The target is a DUF4258 domain-containing protein from Oribacterium. The site on it combines a strand with neighbouring helices and loops, and the binder is a 124-residue nanobody.

Target sequence: MDLTDIIGFSDSDRILISQHAKNRMFERSINLEDILSCLAECDIIAKYEDDKPFPSCLVLGKDKHGKAIHIVISKNEGYIYLITAYYPNDEIWKEGYRERR

Starting design: QVQLVESGGGLVQAGDSLRLACAASGIPFSKLIMGWFRQAPGKEREYIARIGSDGGSTYYADSVKGRYTISRDNAKNTAYLQMNSLKPEDTANYYCAAIILVRTGPFWRLKSYWGQGTQVTVSS

Folding the sequences together gives this model.
């Protein structure tokens, strides 16, 4: 997945959010601005080539307040699907949130 | 019908300031994320600034950081771009844009809207 296809307003019509992802955002108090902030300047830290129905990746960036946030996205037919978003758990992730413990 | 109308462009001299406005209609402005783009002749469109729906989350491209300020007035359904210390290389057609999240079947889609642009020309 090529992050150069994720650009701010110019590619917004290509971003789709499932009802599942929307529910997770609500439960975790993550709003659209947090997602856009992360996607504007993020790193791919894992690729899940075997995910169904399409491959996905985990990106690390910062929310609108500078807090580290994880987003899982998938790309299909020119669209980017937001699968989920969450704040990484320190018990699972090493400092910097790039590697699992 | 959603409309974004830019205004405030014109011809100015290097070092001058200019304030662009983008008035939105036909859509709940308080839910919009607002941004500005510019396109100089022969160049690709450049994303230069964004302001979140709450007014507190901003982004600026390095080319304008420190010289441009984006703001919004939800009571007037308008976003602004204050441009200071203008240079000839800032000459471009300036476009405002908006993003809102809308329900589309089983998904939520980020929907974007674009203005027609306003010309800014900076002479030396």
């Amino acid at each position: 997945m090529d992050l150069t296809d994720i650009i701010g307003f110019s590619d917004s019509d290509r971003i789709l959010i499932s009802q599942h992802a929307k529910n997770r955002m609500f439960e975790r108090s993550i709003n659209l601005e947090d997602i856009l902030s992360c996607l504007a300047e993020c790193d791919i830290i894992a690729k899940y080539e075997d995910d169904k129905p399409f491959p996905s990746c985990l990106v690390l960036g910062k929310d609108k307040h500078g807090k580290a946030i994880h987003i899982v996205i998938s790309k299909n037919e020119g669209y980017i699907y937001l699968i989920t978003a969450y704040y990484p758990n320190d018990e699972i992730w090493k400092e910097g949130y790039r590697e699992r413990r | 019908q959603v409309q974004l109308v830019e205004s405030g462009g014109g011809l100015v001299q290097a070092g001058d300031s200019l304030r662009l406005a983008c008035a939105a209609s036909g859509i709940p402005f308080s839910k919009l994320i607002m941004g500005w783009f510019r396109q100089a002749p022969g160049k690709e469109r450049e994303y230069i600034a964004r302001i979140g729906s709450d007014g507190g989350s901003t982004y600026y491209a390095d080319s304008v950081k420190g010289r441009y300020t984006i703001s919004r007035d939800n009571a007037k359904n308008t976003a602004y771009l204050q441009m200071n210390s203008l240079k000839p290389e800032d000459t471009a057609n300036y476009y405002c844009a908006a993003i809102i999240l809308v329900r589309t079947g089983p998904f939520w889609r980020l929907k974007s809207y674009w203005g027609q642009g306003t010309q800014v020309t900076v002479s030396s």

All structures and outcomes here are computed rather than measured, so real binding may differ. Numbering is sequential along each chain, not by antibody convention.

Initially, the binder's CDR3 loop runs along the target's strand, with W108 and L110 forming backbone hydrogen bonds to target I17, I15 and D13. Binder F37, Y47, R50, A97 and I99 surround target F9, while CDR2 meets target E33 and K64. Each candidate makes swaps in the working design, the best binder so far.

## Candidate 1

Checked in silico, R to P at position 103, T to G at 104 and S to R at 112 look like a wash. The new arginine forms a salt bridge with target D13 and reaches the backbone of F9 and S10. Binder L110 loses its backbone bond to target I15, possibly offsetting that gain. The starting design stays.

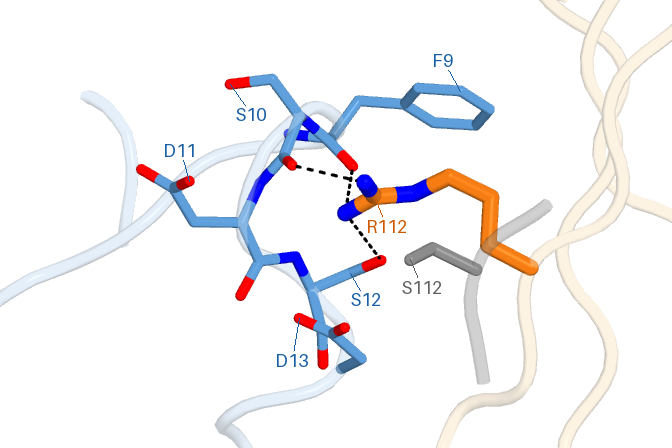
S to R at position 112, with the old side chain gray, the new one orange and target F9 to D13 blue. Dashes in these pictures mark polar contacts in a single prediction; the text follows the consensus of the predictions, so the two can differ.

## Candidate 2

With L to I at position 101 and P to I at 106, predicted binding is essentially unchanged. Position 101 keeps target K22 but loses I17, and 106 remains peripheral. The pair appears tolerated but is not adopted.

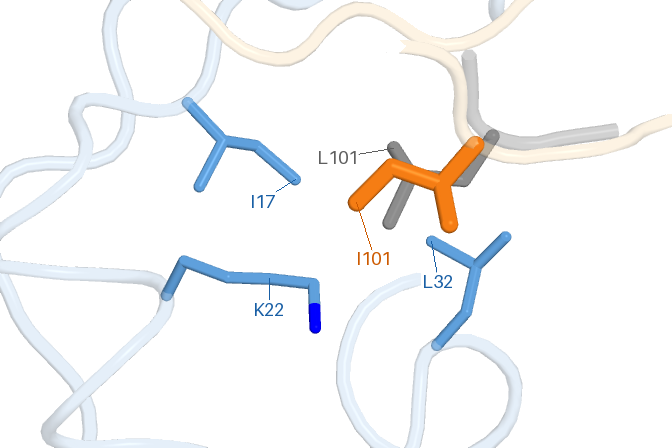
L to I at position 101, with target I17, K22 and L32.

## Candidate 3

Swapping L to G at position 101 and S to H at 112 is expected to weaken binding. The leucine lay against target I17 and K22, and the serine hydrogen-bonded to D13. Either loss could matter, but the candidate cannot be placed reliably.

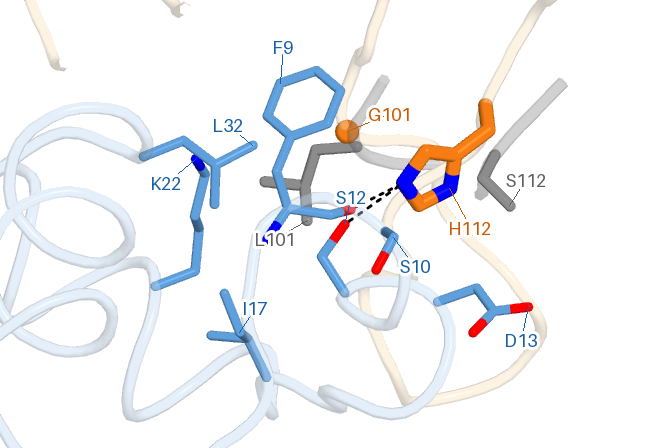
L to G at position 101 and S to H at 112, with target D13, I17 and K22.

## Candidate 4

Modelled together, I to Y at position 33, I to D at 99 and S to Y at 112 look like a large downgrade. No dependable binding mode emerges. A charge beside hydrophobic target F9 may be costly, as may bulky rings near L32 and D13, but these effects are not separated.

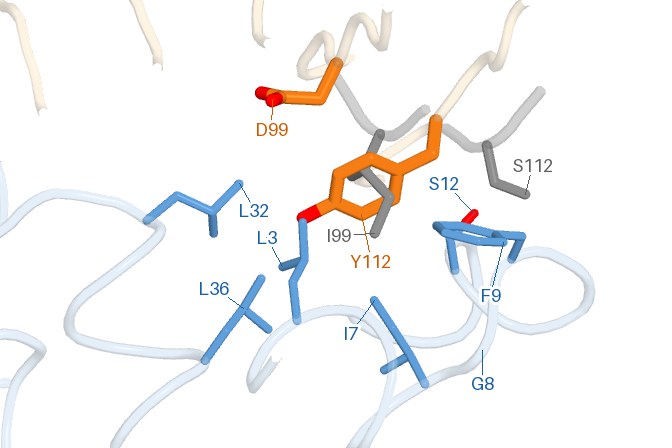
I to D at position 99 and S to Y at 112, with target F9, S12 and L36.

## Candidate 5

With L to F at position 101 and R to F at 109, predicted binding deteriorates sharply. The original side chains flank the target's strand at I17 and L16. Rigid rings may fit poorly there, though the complex is too uncertain to show this.

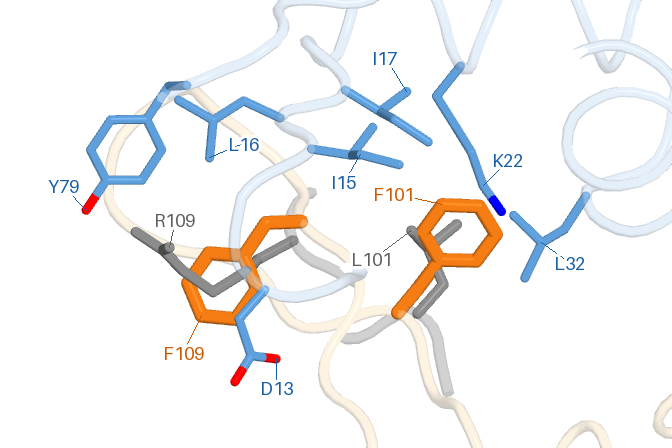
L to F at position 101 and R to F at 109, with target L16, I17 and K22.

## Candidate 6

Swapping I to R at position 99 is expected to leave binding about as is. The arginine still meets target F9 and adds L36, plausibly through its hydrocarbon stem. Meanwhile binder A97 loses target F9, and binder L110 loses target S12. The swap is not kept.

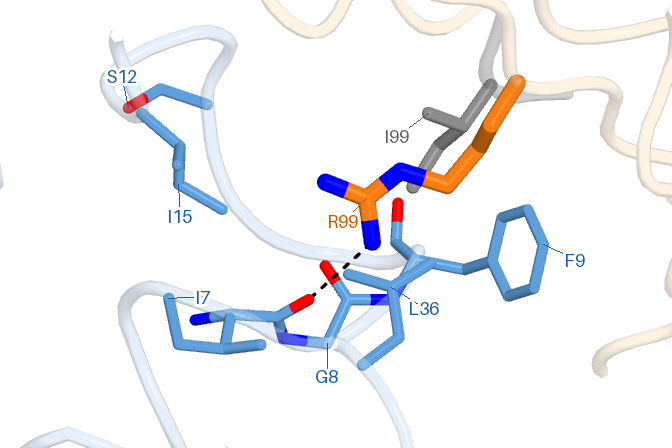
I to R at position 99, with target F9 and L36.

## Candidate 7

In silico, G to H at position 35 looks like an upgrade. The glycine grazed target F9 and the histidine only brushes L36, so the benefit is probably indirect. Binder Y47 and R50 gain contact with target A40 and S37, respectively, and binder S57 replaces S53 in hydrogen bonding to target E33. Although binder I33 loses target L32, the added bulk may seat the nanobody better along this helix. This becomes the working design.

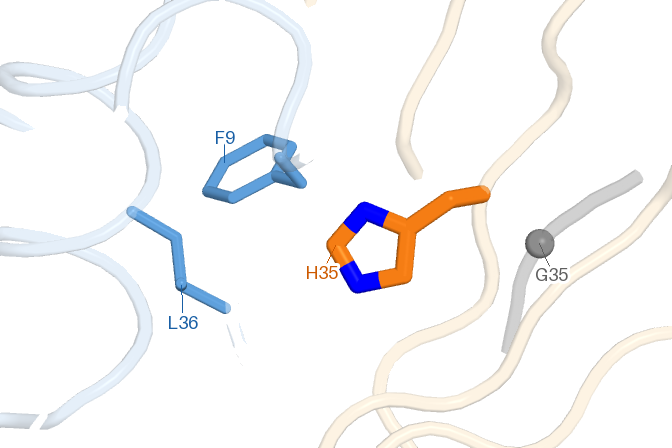
G to H at position 35, with target F9 and L36.

## Candidate 8

With P to G at position 106, predicted binding falls far below that of the working design. The proline only skimmed target S18 and Q19, yet its replacement changes how the binder docks. Flexible glycine may let CDR3 lose a useful shape.

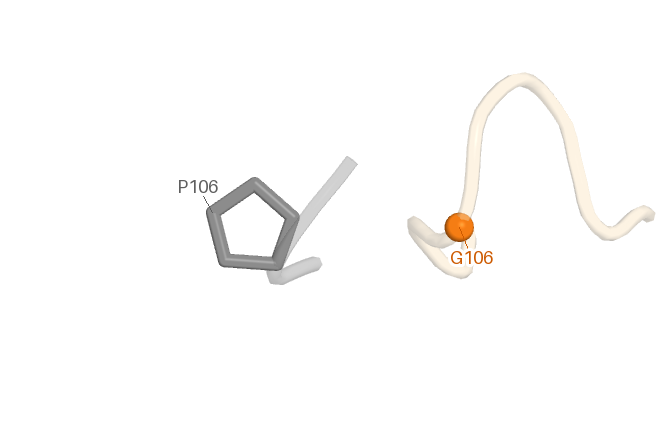
P to G at position 106, with the old binder laid onto the new pose and no target residue close enough to draw.

## Candidate 9

Swapping L to I at position 110 is expected to weaken binding greatly. Isoleucine keeps target S12 and I15 and adds L32, but the backbone hydrogen bond to I15 disappears. So does the bond from binder S57 to target E33. Branching near the backbone may disturb strand pairing in this sequence context.

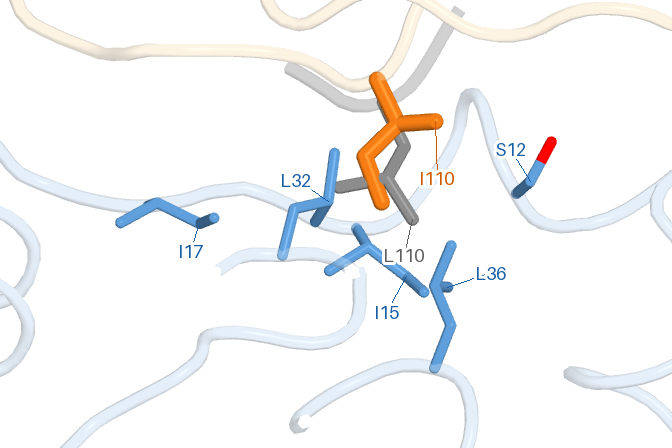
L to I at position 110, with target S12, I15 and L32.

## Candidate 10

Computationally, S to T at position 57 with L to I at 110 looks like a major downgrade. Position 110 again lacks its backbone bond to target I15, position 57 leaves E33 and K64, and binder F37 and Y47 lose target F9. Given candidate 9, the isoleucine could be sufficient explanation.

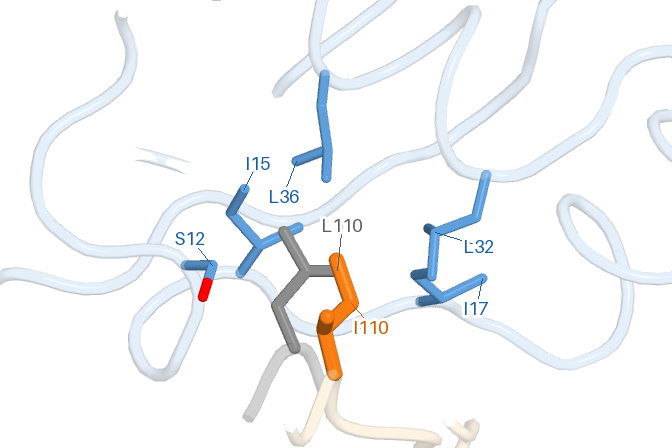
L to I at position 110, with target I15, I17 and L32.

## Candidate 11

With R to S at position 50 and G to K at 52, modelled binding deteriorates severely. The arginine made a salt bridge with target E33 and a hydrogen bond to S37. Serine is probably too short for either, and the lysine does not appear to compensate, although no trustworthy placement is available.

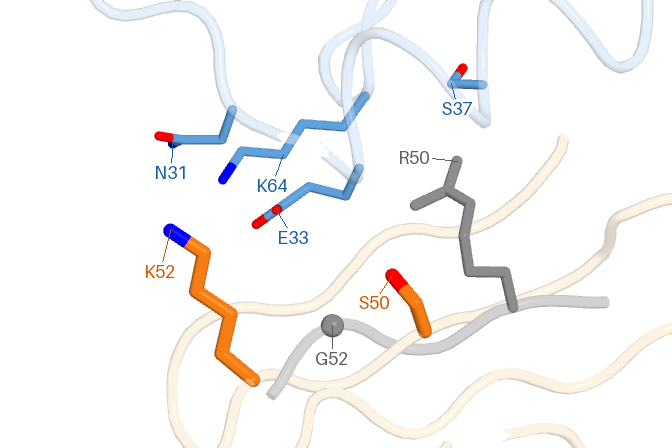
R to S at position 50 and G to K at 52, with target E33 and S37.

## Candidate 12

Swapping I to M at position 99 and R to N at 109 is expected to weaken binding substantially. The binder sits differently, with position 99 moving from target F9 and L36 to I7 and A40, and 109 from D13 and L16 to S12. Neither swap can be singled out.

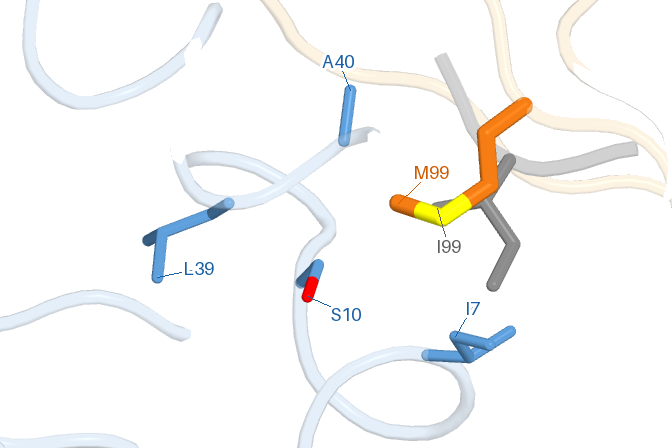
I to M at position 99, with target I7 and A40 and the old binder laid onto the new pose.

## Candidate 13

Checked in silico, G to N at position 52 and L to V at 110 look like a large downgrade. Valine preserves leucine's contacts, including the backbone bond to target I15, and asparagine finds no lasting partner, so local contacts explain little. Binder Y47 and R50 lose target A40 and S37, which suggests poorer seating on the helix.

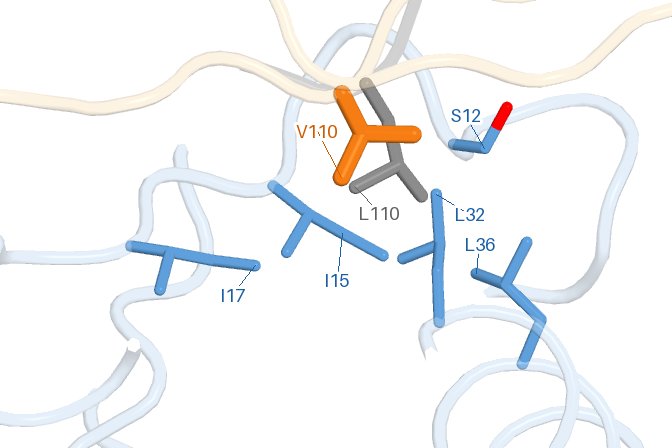
L to V at position 110, with target S12 and I15.

## Candidate 14

With H to G at position 35, R to P at 103 and S to R at 112, predicted binding declines. Position 112 trades target D13 for F9 and S10, while 103 stays marginal. The contacts to target A40 and S37 that arrived with the histidine vanish, consistent with undoing candidate 7, though the other swaps may contribute.

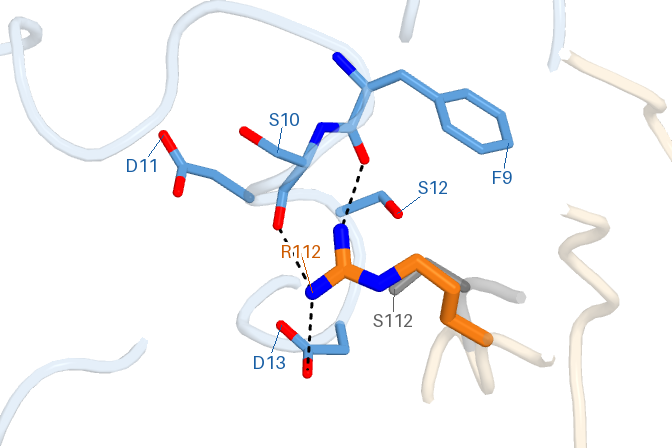
S to R at position 112, with target F9, S10 and D13.

## Candidate 15

Swapping K to N at position 111 is expected to weaken binding greatly. The binder's placement becomes uncertain, which the lysine's faint contact with target D13 does not explain. Its positive charge may matter near this acidic loop, or it may support the shape of CDR3.

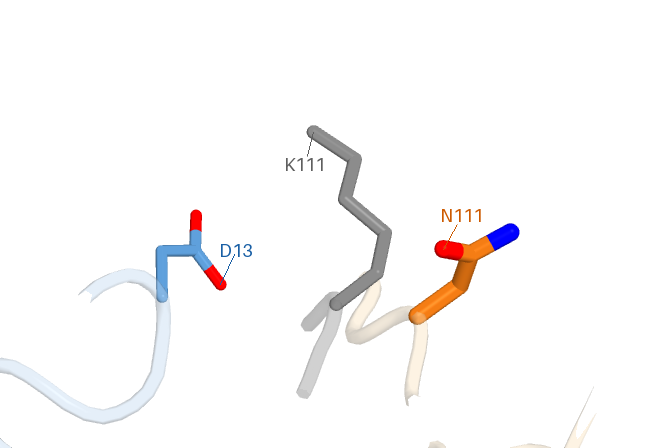
K to N at position 111, with target D13 and the variant laid onto the earlier design's pose.

## Candidate 16

As modelled, S to N at position 57 and I to V at 99 look like a steep downgrade. The binder shifts, so that position 57 exchanges target E33 and K64 for E41, and 99 exchanges F9 and L36 for A40. Even a conservative pair of swaps can apparently unsettle this interface.

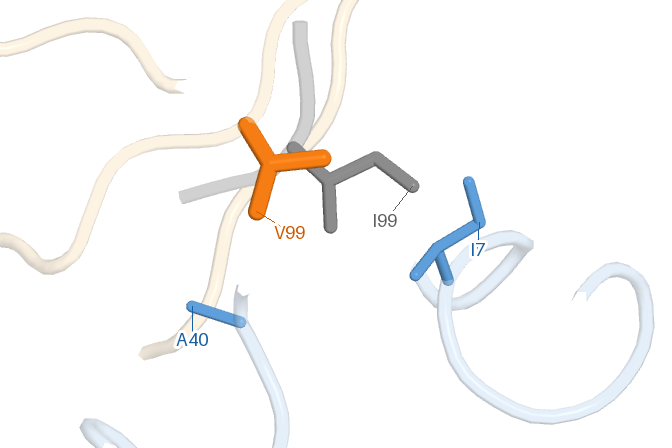
I to V at position 99, with target I7 and A40 and the old binder laid onto the new pose.

## Candidate 17

With R to L at position 109 and L to I at 110, predicted binding improves. L109 gives up the arginine's hydrogen bond but still rests against target D13 and L16. Binder I110 pairs with the backbone of target D13 and I15 and nestles among I15, I17 and L32. Binder K111 gains a salt bridge to target D13.

Only position 109 differs from candidate 9, so the leucine accounts for the reversal, perhaps by letting the strands pair while isoleucine fills the hydrophobic patch. Both swaps join H35 in the working design.

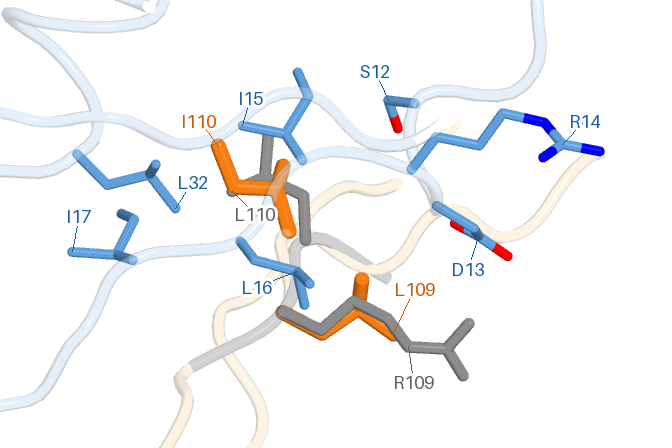
R to L at position 109 and L to I at 110, with target D13, I15, L16, I17 and L32.

## Candidate 18

Swapping S to R at position 112 is expected to weaken binding sharply. The serine's side-chain hydrogen bonds to target S12 and D13 give way to a bond with the S10 backbone, while the binder's backbone still holds D13. The small hydroxyl seems to suit the loop better in this setting.

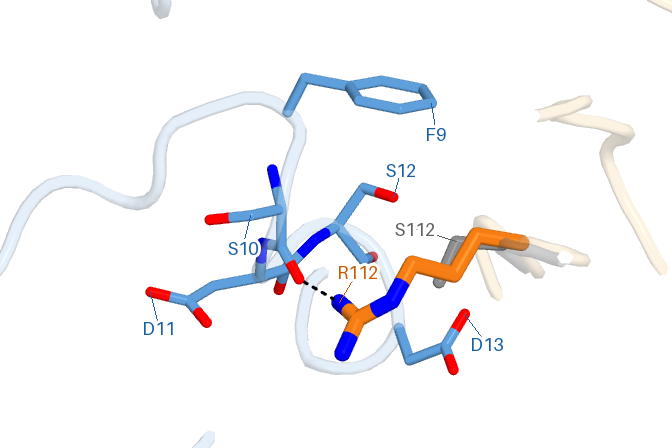
S to R at position 112, with target S10, S12 and D13.

## Candidate 19

In silico, S to T at position 53, I to T at 99 and S to R at 112 look like an upgrade. Position 53 releases target E33, 99 keeps L36, and 112 retains only its backbone bond to D13. Binder F37 loses target F9, and binder D54 no longer lies near target E33, possibly easing charge repulsion.

Since the arginine alone fares badly in candidate 18, one or both threonines make the difference. All three swaps are kept.

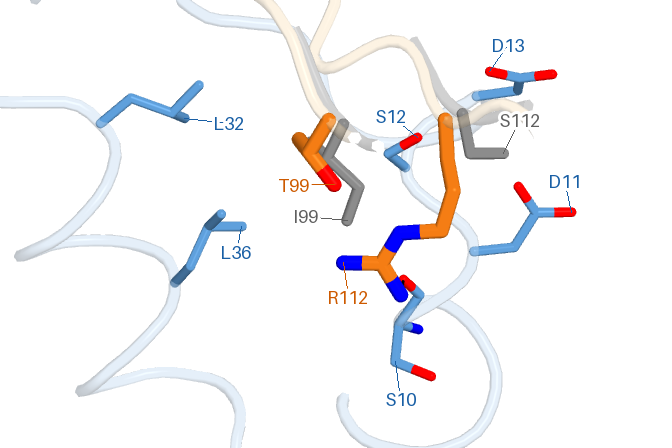
I to T at position 99 and S to R at 112, with target D13 and L36.

## What the predictions favor

Candidate 19 is the best design overall and is predicted to bind far better than the start. Its new residues are H35, T53, T99, L109, I110 and R112.

Final design: QVQLVESGGGLVQAGDSLRLACAASGIPFSKLIMHWFRQAPGKEREYIARIGTDGGSTYYADSVKGRYTISRDNAKNTAYLQMNSLKPEDTANYYCAATILVRTGPFWLIKRYWGQGTQVTVSS

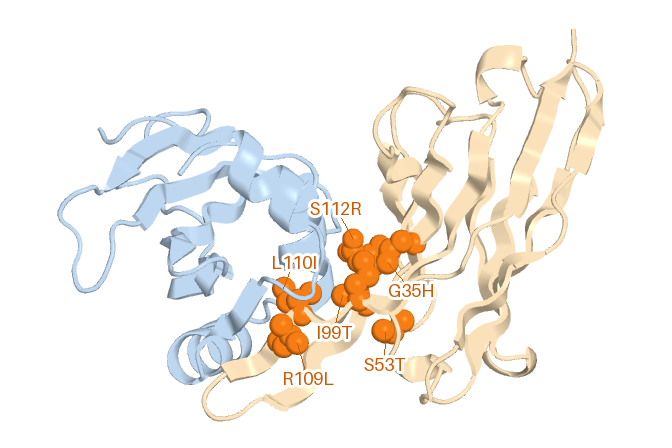
The final complex, with the target pale blue, the binder pale orange and side chains that differ from the start as orange spheres.

The predictions favor a CDR3 that pairs with the target's strand and covers it with hydrophobic side chains. Binder W108 and I110 bond to the backbone of target I17 and I15. Aromatic F107 of the binder covers target L16 to S18 and Y81, and aliphatic L101 meets target K22 and L32. Isoleucine at binder position 110 is favored only alongside leucine at 109, and lysine at 111 complements target D13.

Along the target's helix from L32 to A40, the favored binder packs with I33, Y47, R50 and T99 and offers a small hydroxyl, S57, to target E33. Histidine at binder position 35 seems to support this seating. Packing around target F9 appears dispensable in the final design.

The predictions argue against glycine at binder position 106 and asparagine at 111. Less certainly, because they were tested in combination, they disfavor removing R50, placing an acid at 99, and putting glycine or phenylalanine at 101. Swaps at 110 and 112 are best judged in context, since each retained residue is unfavorable when introduced alone.